Mutational analysis of a minibinder against an Arcicella outer membrane protein

The target is an outer membrane protein with a beta-barrel domain, from Arcicella.

Target sequence: MRKILYILFICSMAQVGMAQKTWNTRDSVARGVSITAGTGVSHYINTLQIDSRRVGLRQNFSCSSVRFMWEPEHRLSLGIEAGHYQIYEVQLSEGRNVNTASLSVTPILFCVQMRIFKRFYASAATGVSIHHALANALGNQSESSTMAFSNLQFSAGYIYPISKSFGLGLQTKFLSENKTEDMVFAVEAVARYQFKRRFKRIRERV

Starting minibinder sequence: MLEIIERFLNEFFRALEDPGFERSLREMFRFIFRRLSEKSGESEEEIDEKAEEAVRIVKSALKAMAYKFLAQVKKLLRKASQ

None of these binders has been made or assayed; their structures and the effects on binding are all predictions.

The mutant A15F/F31L seems, by prediction, to hurt binding severely, so the starting design remains the incumbent. Binder A15, in helix 1, sits against target R75 and L76, while F31 in helix 2 only grazes target W23. The mutant cannot be placed reliably on the target. A phenyl ring may be too large for the space that the alanine methyl occupies, although the two mutations are not tested separately.

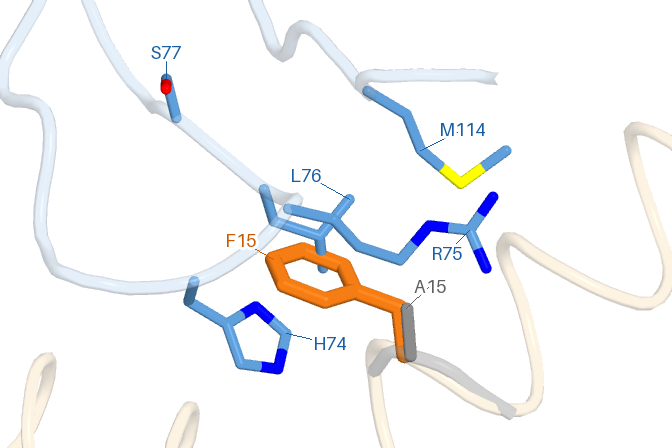
A15F laid onto the incumbent's pose, with the old side chain in gray, the new one in orange and target residues, including R75, L76 and M114, in blue. Each close-up shows one of several predicted models, with close polar atoms joined by dashes; the text counts only contacts that most of the models share.

After S24H/E44D, predicted affinity for the target is higher, and this mutant becomes the incumbent. In helix 2, binder S24 touches only target W70, whereas the larger histidine also reaches R31 and P72. Position 44, in helix 3, makes no lasting contact with either side chain. The wider reach of the imidazole ring is therefore the likelier source of the gain, which comes despite a lost contact between binder L76 and target F174.

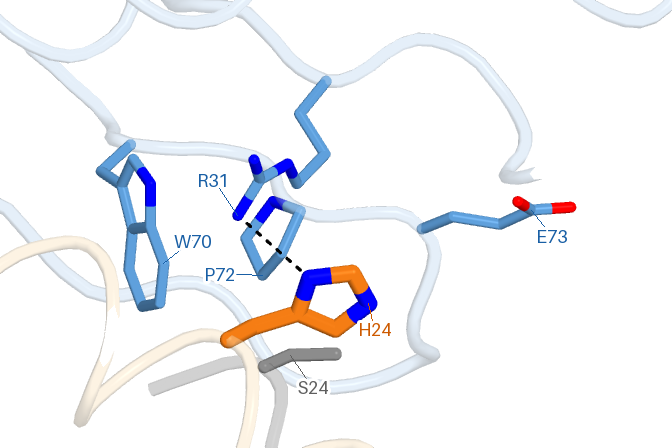
S24H with target R31, W70, P72 and E73.

F8Q/M28G is predicted to be strongly unfavorable for binding and is discarded. Binder F8, in helix 1, rests on target M114 and A122, and M28, in helix 2, on target W70. No dependable complex emerges for the mutant. Glutamine makes the first site polar and glycine removes the side chain at the second, so both helices plausibly lose hydrophobic packing.

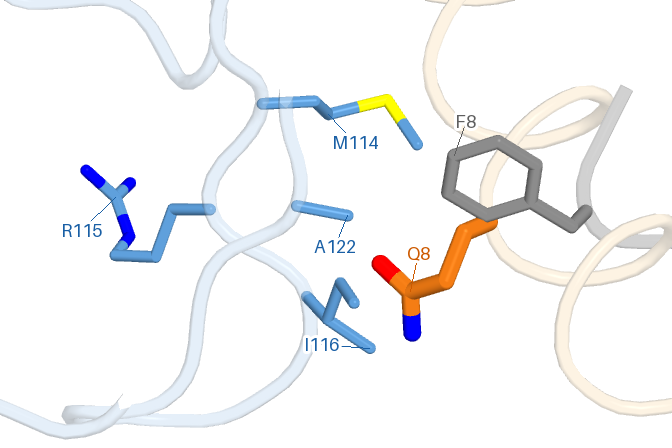
F8Q superposed on the incumbent's pose, near target M114, I116 and A122.

In silico, L25Q/M65R should lower affinity sharply, and the incumbent stands. Binder L25, in helix 2, lies against target W70, while M65, in helix 3, covers a strand surface formed by target F110, V112, A124, A125 and T126. The mutant's binding mode is uncertain. Burying an amide or a charged guanidinium against these largely nonpolar surfaces would cost hydration with little in return, and either could explain the loss.

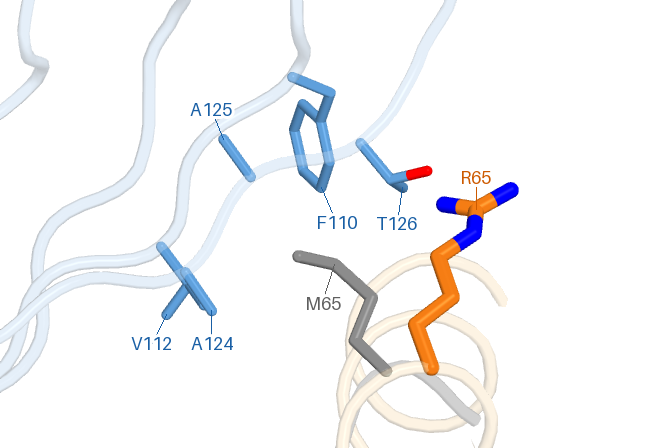
M65R laid onto the incumbent's pose, with target F110, V112, A124, A125 and T126.

The predicted effect of E11D/L25M/I32L/L62R on binding is strongly negative, and none of these mutations is kept. In the incumbent, binder E11 forms a salt bridge with target R75, L25 and I32 touch target W70 and C11, respectively, and L62 in helix 3 meets target L78, F110 and V112. The mutant has no trustworthy placement. Arginine in that hydrophobic cluster is the most obvious suspect, but the milder changes, such as shortening the acid at position 11, may contribute.

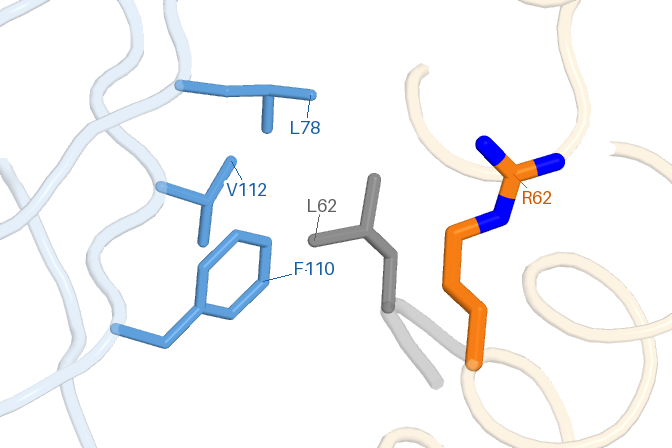
L62R superposed on the incumbent's pose, with target L78, F110 and V112.

With F69H/A80L, predicted binding moves upward, and both mutations, which lie in helix 3, are carried forward. Binder F69 leans on target F154. Histidine instead lies against target A124, A125 and L152 and hydrogen-bonds to the backbone of A125 and Q153. Nearby, binder Q72 gains hydrogen bonds to target S176 and N178. Position 80 has no persistent contact before or after, so the gain probably reflects a ring that can both pack and engage polar backbone groups.

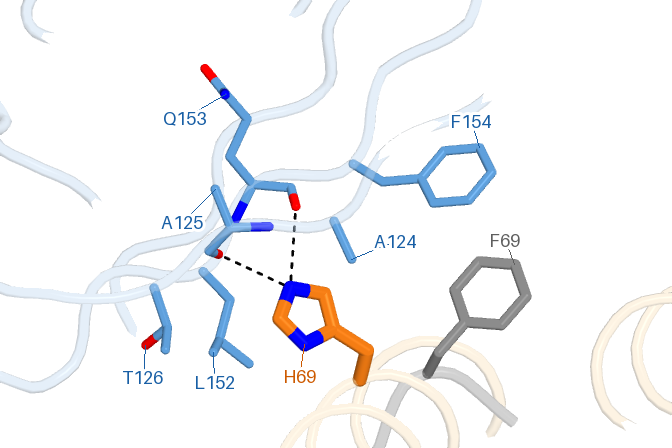
F69H among target A124, A125, L152, Q153 and F154.

In the model, E11Q/F29H/A61S/H69L appears to impair binding greatly and is not retained. The mutant yields no reliable complex, so its contacts can only be inferred. Glutamine lacks the charge with which binder E11 pairs with target R75, and a leucine side chain cannot reproduce the hydrogen bonds from H69 to target A125 and Q153. Binder F29 and A61 have no stable contacts in the incumbent, making them less obvious causes.

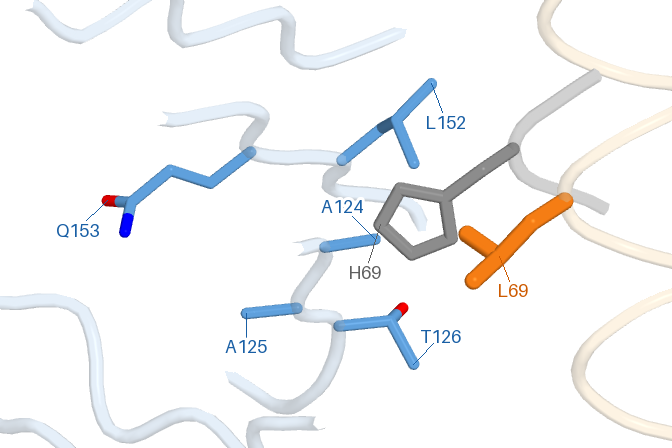
H69L beside target A124, A125, T126, L152 and Q153.

After M1G/M28L, computed affinity is about the same, and the incumbent is unchanged. The binder's first residue does not engage the target in either form. At position 28, leucine meets target W70 as methionine does, suggesting that either hydrophobic side chain can serve against the indole ring.

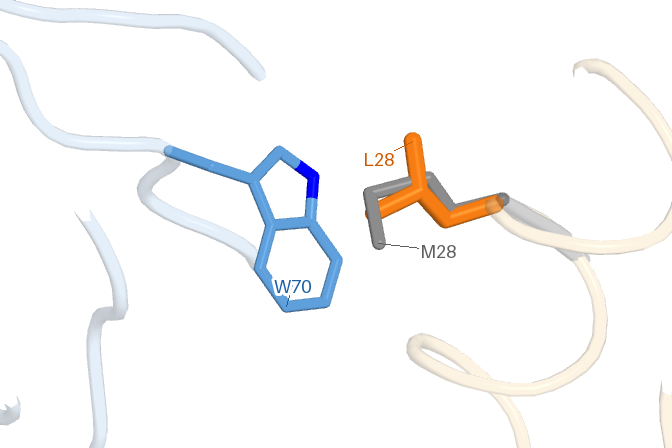
M28L and target W70, with the incumbent laid onto the mutant's pose.

For the modelled interaction, A61F/H69W is highly unfavorable, and it is set aside. Phenylalanine gives binder position 61 a new contact with target F110, and W69 spreads over target V112, A124, A125, T126 and L152. However, the binder shifts, the hydrogen bonds from position 69 to the target backbone disappear, and binder Q72 loses its bonds to target S176 and N178. The added bulk seems to displace helix 3 from a better fit, which extra nonpolar contact does not repay.

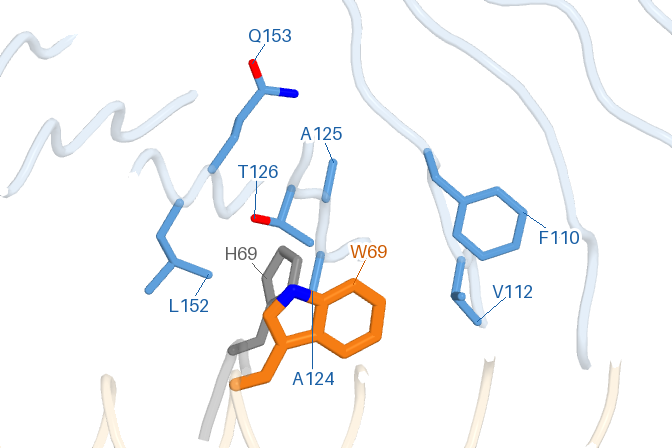
H69W with target V112, A124, A125, T126, L152 and Q153.

By calculation, F8W/F12Y/A15G/L62K should weaken binding substantially, leaving the incumbent in place. Binder F8, F12 and A15 form a face of helix 1 that covers target residues including L76, V112, M114 and I116, while L62 contacts target L78 and V112. No convincing arrangement is found for the mutant. Lysine brings charge to a nonpolar site, glycine may loosen the helix, and the larger aromatics may fit poorly, but their contributions cannot be separated.

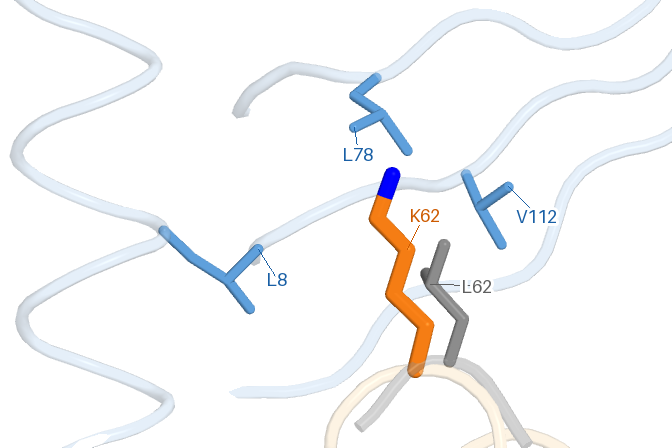
L62K laid onto the incumbent's pose, near target L8, L78 and V112.

The expected effect of F21Y/H24L on binding is large and negative, and the pair is dropped. In helix 2, binder F21 nestles against target H74 and L76, and H24 touches target W70, P72 and E73 while hydrogen-bonding to the E73 backbone. The mutant's position on the target is unresolved. Leucine cannot supply that hydrogen bond, and the tyrosine hydroxyl may lack room or a polar partner.

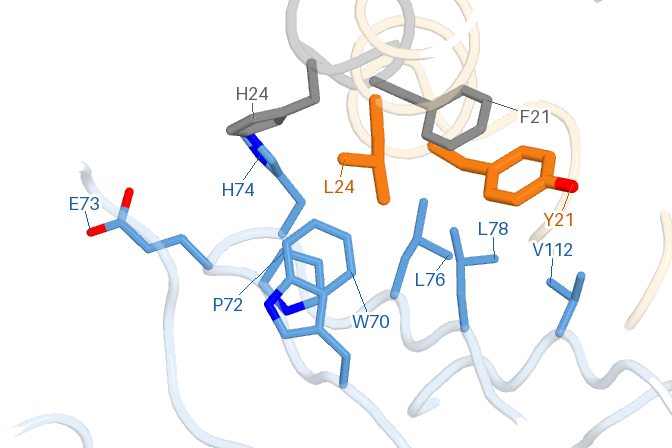
H24L and F21Y with target W70, P72, E73, H74 and L76.

With F31I/M65E, predicted binding moves steeply downward, and the incumbent is retained. Binder position 31 goes from no regular contact to brushing target W23. At position 65, methionine spans target F110, V112, A124, A125 and T126, but glutamate keeps only T126. The binder moves, and its H69 loses packing against target A124 and A125 and the hydrogen bond to Q153. Together with the mutant containing M65R, this suggests that the site accommodates neither charge.

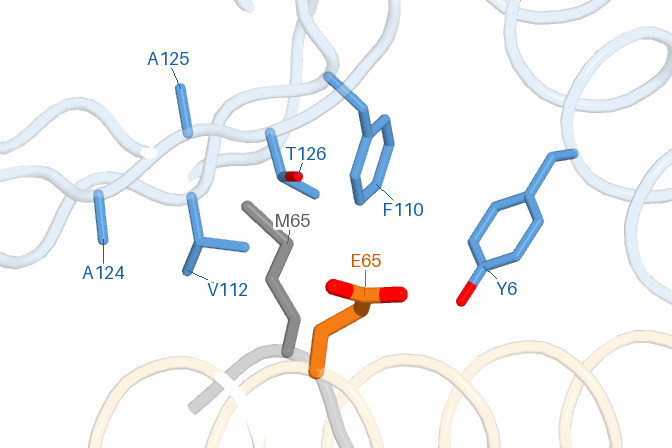
M65E near target F110, V112, A124, A125 and T126.

D18E/Q72M seems to matter little for predicted binding and is not adopted. In the loop after helix 1, binder E18 keeps the aspartate's hydrogen bond to target H74, gives up packing against it and adds a salt bridge to R75. Binder M72 still touches target L152 and S176 but lacks the glutamine's hydrogen bonds to S176 and N178. The binder also shifts, separating its F8 from target I116. Gains and losses may cancel, or these polar contacts may contribute little.

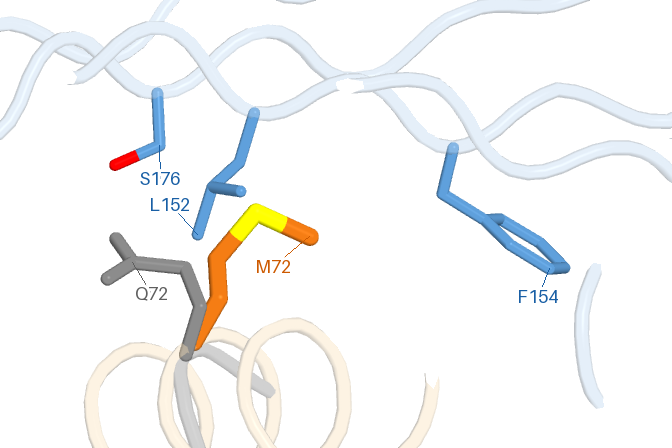
Q72M with target L152, F154 and S176, the incumbent being laid onto the mutant's pose.

After E27L/L62R, expected affinity is far lower, and the mutant is rejected. Binder E27, in helix 2, has no consistent partner in the incumbent, whereas L62 sits on target L78 and V112. Again, no credible complex forms. Every mutant with a positive charge at position 62 behaves this way, which points to a need for a nonpolar residue there, although each carries other mutations too.

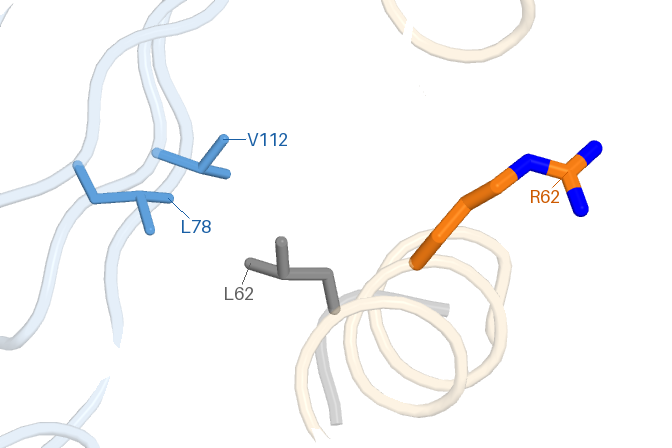
L62R superposed on the incumbent's pose, beside target L78 and V112.

In silico, R7W/F8L/M28L/R30L should raise affinity, and all four mutations enter the incumbent. Binder R7 has no lasting contact, but tryptophan reaches target I116. The smaller L8 keeps I116 while giving up the phenylalanine's contacts with target M114 and A122, and binder E11 now lies against M114. Binder L28 stays on target W70, and position 30 remains unengaged. Binder R23 also approaches target R201, a potentially repulsive pairing. Because M28L appears neutral in an earlier mutant, repacking around I116 is a plausible, though not isolated, cause of the gain.

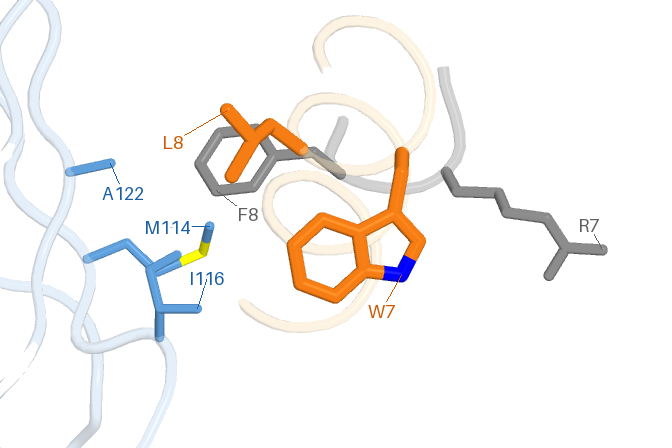
F8L and R7W with target M114, I116 and A122.

The best design overall is R7W/F8L/S24H/M28L/R30L/E44D/F69H/A80L. It is predicted to bind far better than the starting design, and its interface is modelled with confidence.

Final sequence: MLEIIEWLLNEFFRALEDPGFERHLRELFLFIFRRLSEKSGESDEEIDEKAEEAVRIVKSALKAMAYKHLAQVKKLLRKLSQ

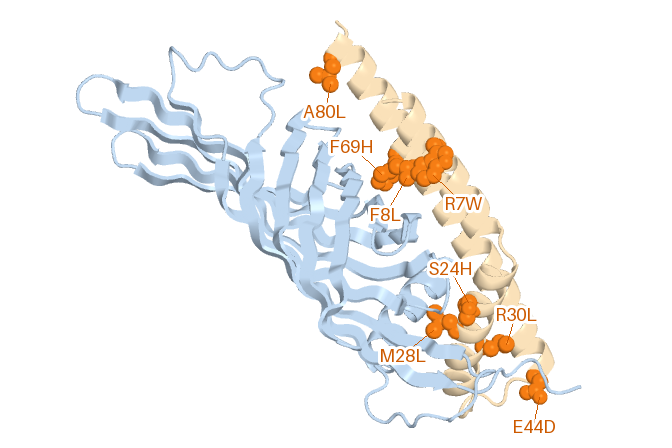
The final complex, with the target in pale blue, the binder in pale orange and side chains that differ from the start as orange spheres.

For this target, the predictions favor a broad hydrophobic face drawn from all three binder helices. At its center, binder L62 and M65 supply uncharged, nonpolar side chains to the strands around target L78, F110, V112 and A124. Binder F12, L16, F21 and a small A15 gather around target L76. Binder L25 and either leucine or methionine at position 28 cover target W70, while W7 and L8 meet target I116.

Polar residues are favored where they have specific partners. Binder H24 and H69 combine ring packing with hydrogen bonds to the target backbone, the former at E73 and the latter at A125 and Q153. Acidic side chains at binder positions 11 and 18 complement target R75 and H74, and positions 18 and 72 appear to allow some variation.

The predictions argue most consistently against charge at binder positions 62 and 65. They also disfavor mutants that replace either histidine, add bulk at 15 or at 61 and 69 together, or strip hydrophobic character from 8, 25 and 28. All of these preferences come from combined mutations, so the role of any single position remains an inference.